# Designing a minibinder for a Rhodobacterales peptidase M48 domain-containing protein

Target sequence: MNRFLPNKTASPPENLKVENRMPRLIQTLLTGLRLSGLVFLAACTQSDRPTPPQSSTQIPSGVTAQRNVLLSEGLIRFARVHKRLLPVAKEACQKAHPTQKAVRCAFQFVVALDRGSPPDAKFTRDASGRPVIIFNHAMVKFLKTDDEFAMVMAHEMAHQIARHITRGQKEVLRGAMNSAKTAKAEGRDINQAARSGAQQALASYTKQFELEADRNGTILMMKAGYDPDQAITLLNRLPKSSERTNRHPADPDRIDRVRALSSQIRASRSTGRTVPLLF

Starting binder: MKKKVLEVFFDPDDLTPPLAIVFNEKDYSEEEIEFLISRFKGEGYKYIYFDDENDYYKYLDIAEKELAK

A model of the two together, with the target as the first chain:
Amino acid sequence: MNRFLPNKTASPPENLKVENRMPRLIQTLLTGLRLSGLVFLAACTQSDRPTPPQSSTQIPSGVTAQRNVLLSEGLIRFARVHKRLLPVAKEACQKAHPTQKAVRCAFQFVVALDRGSPPDAKFTRDASGRPVIIFNHAMVKFLKTDDEFAMVMAHEMAHQIARHITRGQKEVLRGAMNSAKTAKAEGRDINQAARSGAQQALASYTKQFELEADRNGTILMMKAGYDPDQAITLLNRLPKSSERTNRHPADPDRIDRVRALSSQIRASRSTGRTVPLLF
Amino acid sequence: MKKKVLEVFFDPDDLTPPLAIVFNEKDYSEEEIEFLISRFKGEGYKYIYFDDENDYYKYLDIAEKELAK
């Protein structure tokens, strides 16, 4: 069984040990990487390392230690909430897309530990086109409770389940084509009309997609046992950011809509009615 | 600038990569990363550490192919 640990460059021993079990795919990767790559995820066996008498009590010292404790608390909360949300979101995704490959319902989350940016979270695609949800360092520090993490995560998961990137691209292309056709018939600049039609479609469908993500995100987080009423006031604390505002336009009624929906869901539970996901 | 990736997961049989933490090499020491790993282990998580983000992308490519089957 291949094993690995954090390590600098050294020739790896053939029988490295990993403290925890690894998925079969990860073991296949480690075997291939060790034969062809330079990724050495386990220490060569020895060890000038100081005795590791109690790694569980090891705390970095100084000012860096306090910063690392606070960061680790936010990351652990992130991971805890992610673990609880993930099965609920996967089930919803599989129901919405029963003929799609399981990879569509793989919710890849990234925490980018960069600095200097305002709090942000987004659903996007990586360079290979894979769906990915990215939280930055500032957002992990900004969110204070499990309910707040759940609200932000579930909102982004709802964008992925609803295929908002793909649907948005289709609507932008439709808006461009429709405006170009009208301009051609009227003898106007076709290219400028196409750009304007794309911009109008983007703005219109961004608003619609945010409403969908709020509704479905609220349902998802409540299914996972989180309380949107305990989280929704985070919106009053978020610093303004043009990038976040472009993806999530200001909406003065958002708090009231989420509270009304959570109340409706609770009432529906007592009457046997359901509030359906809109994917 | 080379980035490092710490992937954390709870279920070793789940082929979907659930959470990756991406570090700028210049911003985080090896001791800081080991501290984070220790904290995740204390919560019962398992991990894969990629010293080079490109090996993480190779891992994602293989995972995607396996899930497509």

Every structure and every effect on binding described here is predicted by computation, not measured.

## 1. R39M and K41R

On the binder's first helix, Arg39 hydrogen-bonds to target Ser72, and Lys41 forms a salt bridge with target Glu19. True or false: this variant and the parent sequence are predicted to bind about equally?

False; the variant is predicted to bind far worse. Met39 rests against target Ser72 and Ile76 without the hydrogen bond, and Arg41 loses the bridge. Either loss could be responsible.

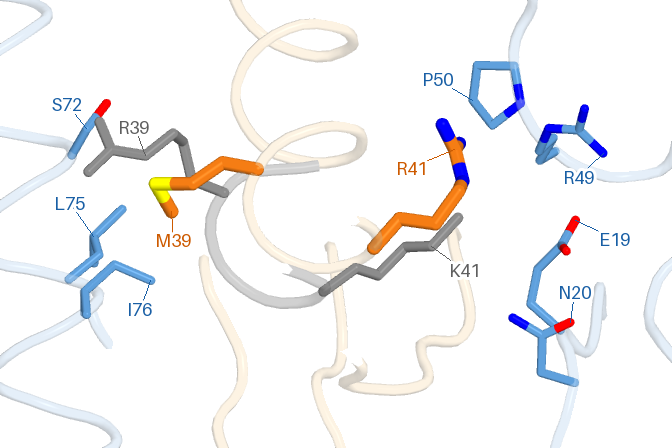
R39M and K41R near target Glu19, Ser72 and Ile76, with old side chains gray, new ones orange and target residues blue. These views use one predicted model apiece and draw its polar contacts as dashes; the discussion ignores those that don't recur across predictions.

## 2. E30N

Binder Glu30, on the same helix, has no steady target contact. Does E30N make the modelled binder less effective?

No, about equally effective, so the parent stays. Asn30 also finds no partner, suggesting that this charge matters little.

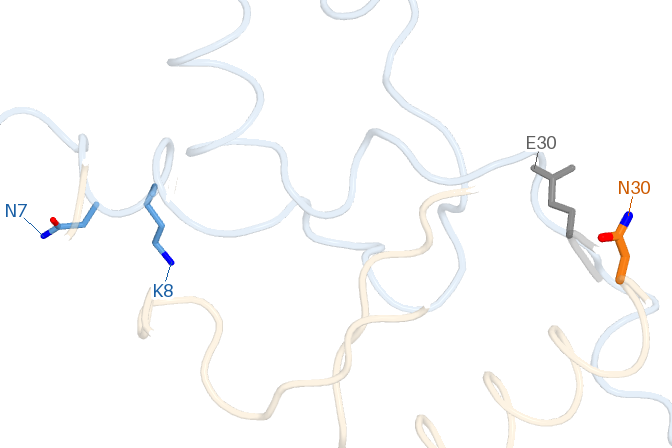
E30N with target Asn7 and Lys8.

## 3. P12E and Y28M

In the binder's loops, Pro12 grazes target Arg24, while Tyr28 lies against target Leu71 and Leu113 and hydrogen-bonds to Arg115. What would you predict for target engagement?

Probably weaker engagement. Glu12 only brushes target Arg3, and Met28 keeps just Leu113. Losing the tyrosine's ring and hydroxyl may hurt, but so may loosening the proline loop.

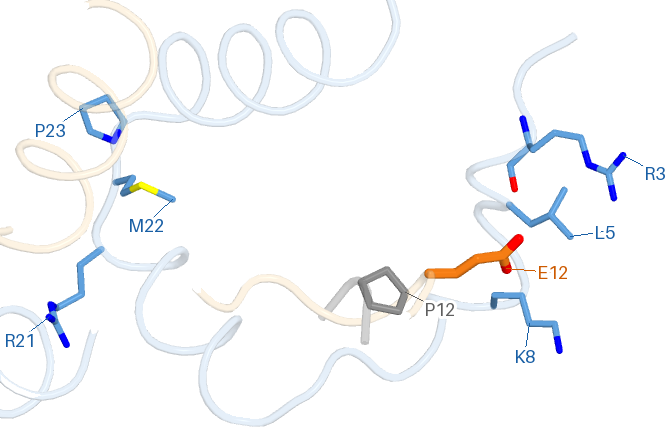
P12E with target Arg3, Arg21 and Pro23.

## 4. Y28V and I62F

Binder Tyr28, with its three partners, changes alongside second-helix Ile62, which touches target Leu25. Is this variant likely to be stickier?

No, likely about unchanged, and it is not kept. Val28 retains target Leu113, while Phe62 and binder Tyr59 meet target Phe4. These aromatic contacts might offset the tyrosine's loss, or valine may suffice.

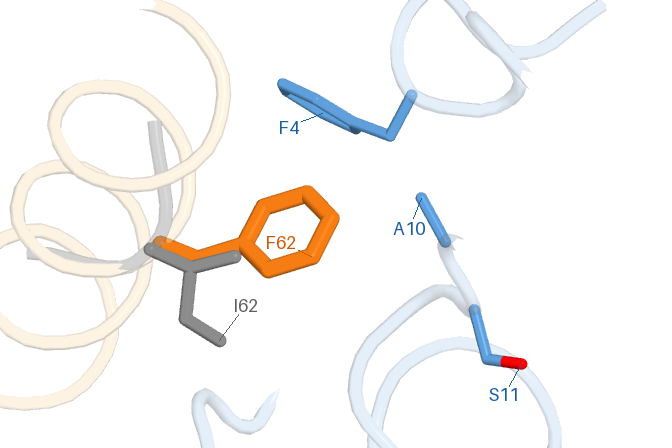
I62F with target Phe4, the old binder laid onto the new pose.

## 5. A20L

Ala20, on the binder's second strand, makes backbone hydrogen bonds with target Phe109 and Val111. How does A20L fare against the parent in the prediction?

About equally, so the parent stands. Leu20 preserves both bonds and adds contact with target Gln108 and Val110, although the binder's links to target Lys90 disappear. Strand pairing uses the backbone, which may explain the tolerance.

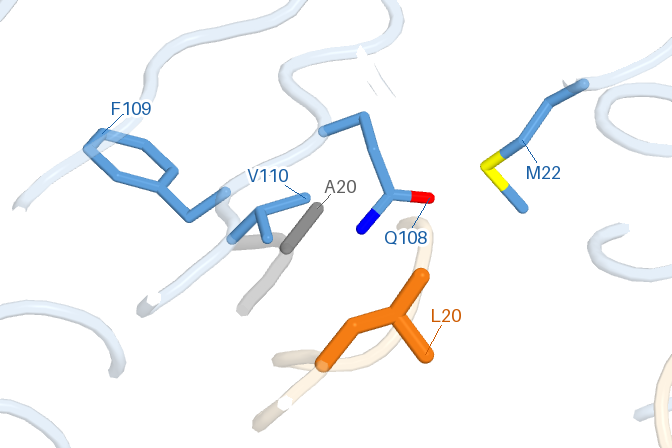
A20L with target Gln108, Phe109 and Val110.

## 6. D27L and S38N

The binder's loop residue Asp27 skims target Arg115, and first-helix Ser38 has no steady partner. Is it true that variant and parent should bind about equally?

No; predicted binding is far worse, and the variant cannot be placed reliably on the target. Removing a negative charge near arginine might contribute, but there are no trustworthy contacts to check.

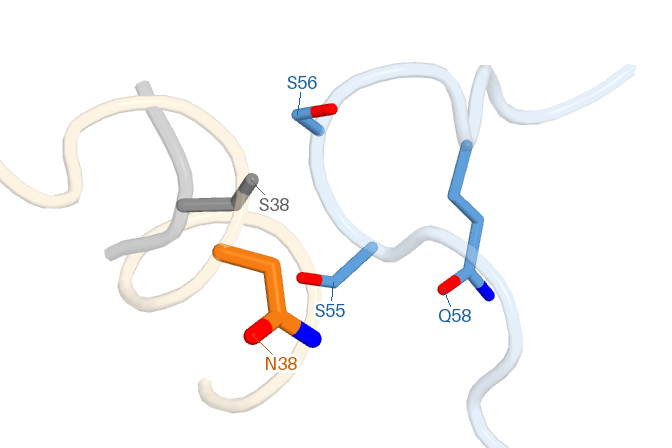
S38N with target Ser55, Ser56 and Gln58, the variant laid onto the earlier design's pose.

## 7. Y28G

This replacement removes the binder side chain that touches target Leu71, Leu113 and Arg115. Is the binder expected to become less effective?

Yes, less effective. Gly28 holds no steady contact. Methionine and valine both reached Leu113, yet only the valine variant matched the parent, so that contact seems useful without guaranteeing the result.

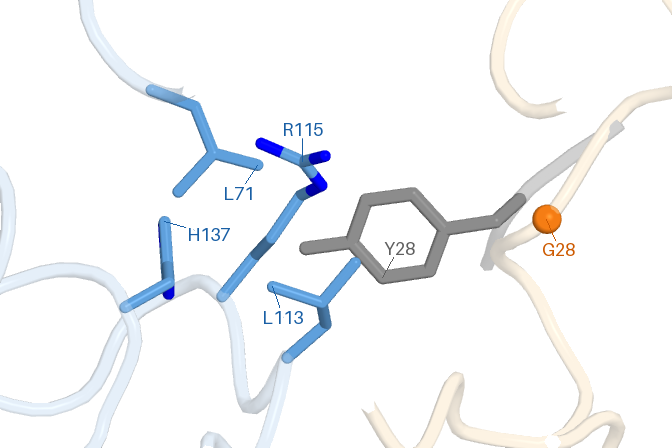
Y28G with target Leu71, Leu113 and Arg115.

## 8. T16I and I62E

The binder's loop residue Thr16 hydrogen-bonds to target Lys90 and touches Ala106, while Ile62 contacts target Leu25. What consequence would you predict for engagement?

Probably stronger engagement, and this variant becomes the parent sequence. Ile16 keeps Ala106 but gives up the hydrogen bond, and Glu62 hardly reaches target Leu29. As the binder shifts, its Tyr28 gains a hydrogen bond to the backbone of target Leu113. Isoleucine may suit the nonpolar contact and glutamate an exposed position, but neither is tested alone.

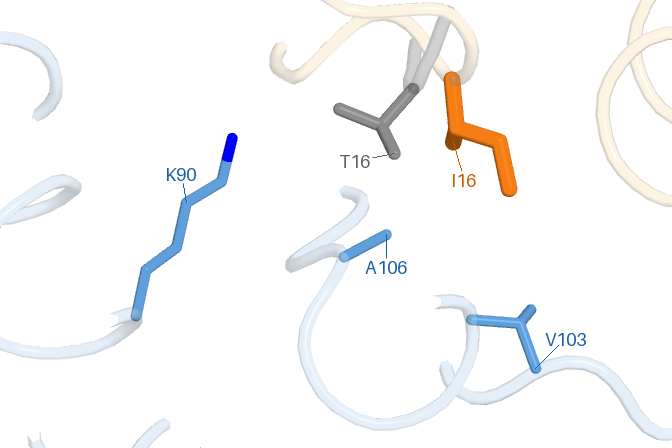
T16I with target Lys90, Val103 and Ala106.

## 9. F40M and Y49M

Phe40, on the binder's first helix, presses against target Leu75 and Ile76; third-strand Tyr49 has no steady partner. Are these replacements likely to make the binder stickier?

No, likely less sticky. Met40 keeps both contacts and adds target Ala79, while Met49 stays unengaged. A rigid ring may fit this hydrophobic patch better, or Tyr49 may support the binder's fold.

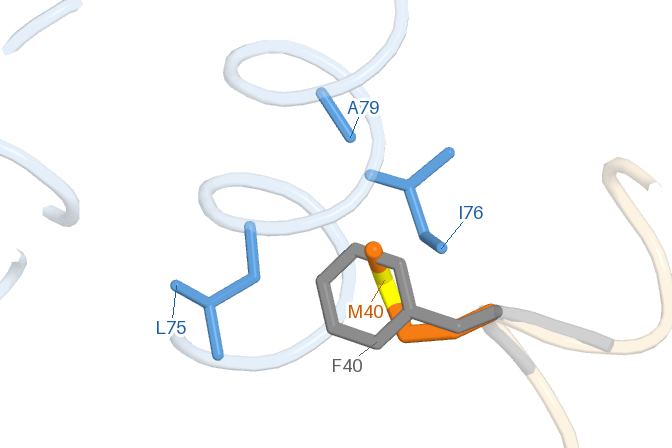
F40M with target Leu75, Ile76 and Ala79, the old binder laid onto the new pose.

## 10. P12L and L36G

Binder Pro12 brushes target Arg21 and Pro23, and first-helix Leu36 sits against target Ser72 and Leu75. How does the modelled variant compare with its parent?

It fares far worse. Leu12 merely grazes Arg21, and Gly36 loses both of leucine's contacts. Glycine probably leaves a gap and weakens the helix, though both variants lacking Pro12 decline, so the proline may matter too.

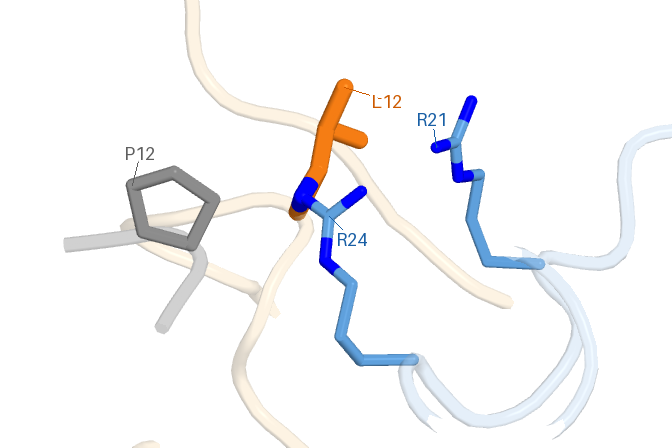
P12L with target Arg21 and Arg24.

## 11. K4M

Lys4, on the binder's first strand, makes no steady target contact. True or false: predicted binding stays about the same with K4M?

False; the variant is predicted to bind better and becomes the parent. Met4 has no steady contact either, so the effect looks indirect. In the shifted complex, binder Lys3 forms a salt bridge with target Asp114, binder Asn24 hydrogen-bonds to that aspartate, and binder Asp27 bonds to the backbone of target Arg115. These gains may outweigh the lost bridge between binder Asp14 and target Lys90.

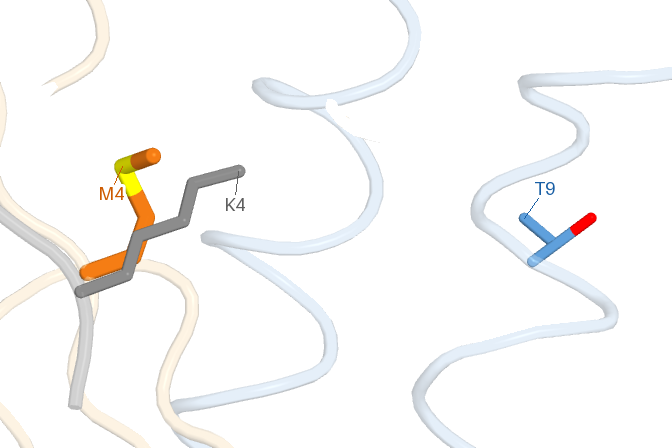
K4M with target Thr9.

## 12. K3Y

Lys3, on the binder's first strand, pairs with target Asp114. Does K3Y lower the binder's predicted effectiveness?

Yes, greatly. Tyr3 finds no steady partner, and the return of the bridge to target Lys90 does not compensate. This single replacement suggests that a positive charge facing Asp114 is valuable.

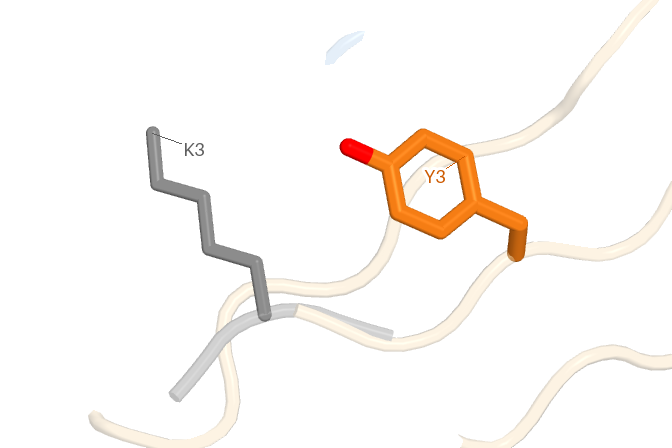
K3Y, with the old binder laid onto the new pose and no target residue close enough to draw.

## 13. K2E and E34M

Neither Lys2, at the binder's tip, nor first-helix Glu34 steadily touches the target in this parent. What do you predict for engagement?

Probably weaker engagement. Neither new residue gains a partner, but binder Lys3 leaves target Asp114 and approaches the like-charged Arg115. Binder Phe10 also loses target Lys83 and Leu86. These indirect changes may account for the decline.

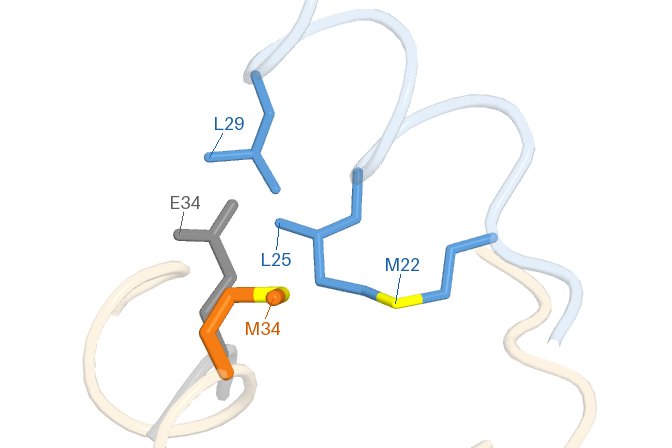
E34M with target Met22, Leu25 and Leu29, the old binder laid onto the new pose.

## 14. F40H and E62L

Binder Phe40 covers target Leu75 and Ile76, while Glu62 has no steady contact. Is greater stickiness likely?

No, the variant is likely much less sticky. His40 touches the same pair and Leu62 reaches target Ile26, but the bridge to target Asp114 is lost. Histidine's polar ring may suit the patch poorly, although the accompanying replacement clouds that reading.

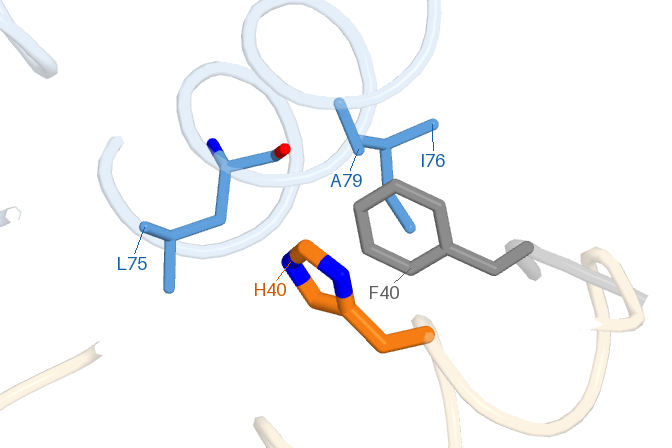
F40H with target Leu75, Ile76 and Ala79.

## 15. P18V and D61E

Just before the binder's second strand, Pro18 nestles against target His82 and Leu86 and makes a backbone hydrogen bond with Phe109. Second-helix Asp61 forms a salt bridge with target Arg130. How would you expect the variant to fare?

Far worse in the prediction, with a different binding arrangement. Val18 contacts target Ala79 and His82 but loses Phe109, and Glu61 has no steady partner. Proline may set up the strand pairing, or the bridge may depend on aspartate's length.

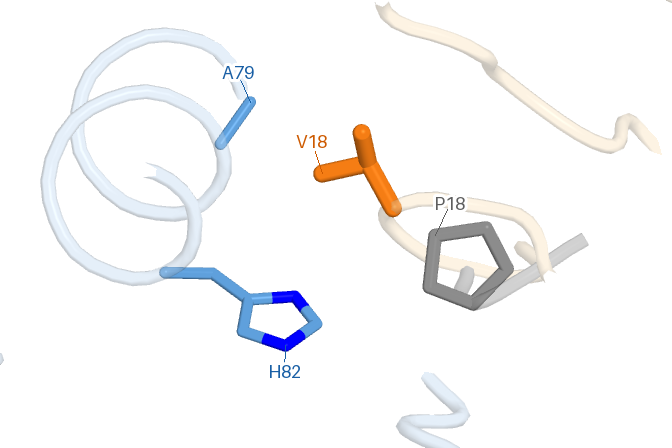
P18V with target Ala79 and His82, the old binder laid onto the new pose.

## 16. Y49H and E64D

Binder Tyr49 has no steady target contact, while second-helix Glu64 lies along target Arg130 and forms a salt bridge with it. Is it true that variant and parent should bind about equally?

No; the variant is predicted to bind far worse. His49 remains unengaged, and the shorter Asp64 bridges both target Arg104 and Arg130 but no longer lies along the latter. Binder Phe10 and Asn24 lose contacts elsewhere. Both variants replacing Tyr49 decline, so a structural role for it remains possible.

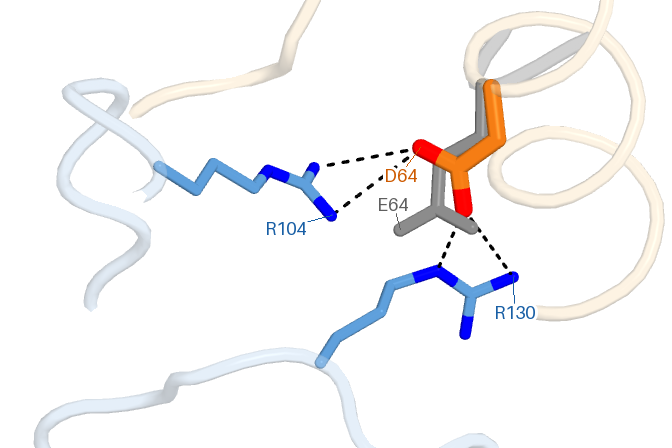
E64D with target Arg104 and Arg130, the old binder laid onto the new pose.

## 17. Y47R

Tyr47, on the binder's third strand, hydrogen-bonds through its backbone to target Asn20. Does Y47R leave the modelled binder less effective?

Yes, much less. Arg47 touches target Glu19 without forming a salt bridge, and the bonds from binder Asn24 and Asp27 vanish. The tyrosine may help hold the binder in shape, though the contacts do not establish this.

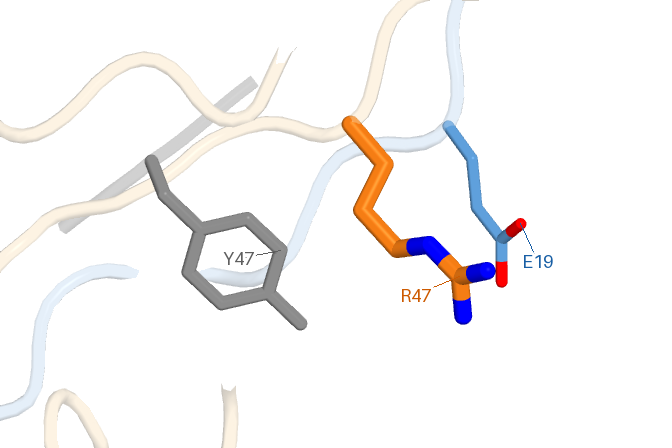
Y47R with target Glu19, the old binder laid onto the new pose.

## What the predictions favor

The best design carries T16I, I62E and K4M. It is predicted to bind far better than the starting binder, with a confidently modelled interface.

Final binder: MKKMVLEVFFDPDDLIPPLAIVFNEKDYSEEEIEFLISRFKGEGYKYIYFDDENDYYKYLDEAEKELAK

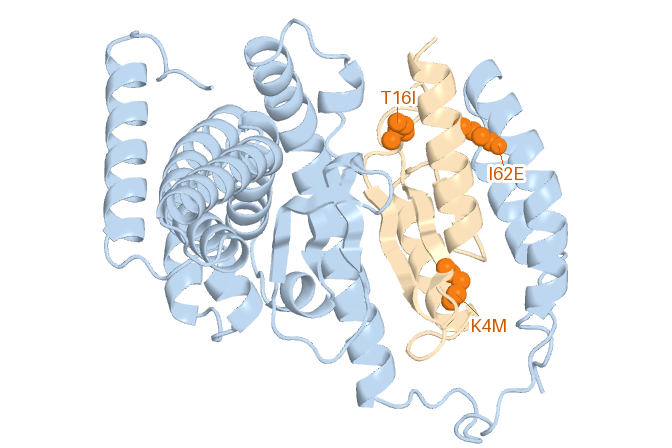
The final complex, with the target pale blue, the binder pale orange and side chains that differ from the start as orange spheres.

The predictions favor a binder whose residues 18 to 22 pair, backbone to backbone, with target Phe109, Val111 and Leu113. Alanine or leucine serves at binder position 20. Hydrophobic binder side chains (Phe10, Pro18, Leu19, Ile21, Leu36 and Phe40) cover the target helix from Ser72 to Leu86, while binder Tyr28 reaches target Leu71, Leu113 and Arg115.

Around this core, the favored design places Lys3 and Asn24 against target Asp114, Asp27 against target Arg115, Arg39 against target Ser72, and the acidic Asp61 and Glu64 against target Arg130. A bond to target Lys90 appears dispensable.

Single replacements argue for keeping binder Lys3 and Tyr47, avoiding glycine at position 28, and preferring methionine to lysine at position 4. Paired replacements warn, less firmly, against removing the prolines at 12 and 18, disturbing Leu36, Phe40 or Tyr49, or changing the length of the acids facing target Arg130.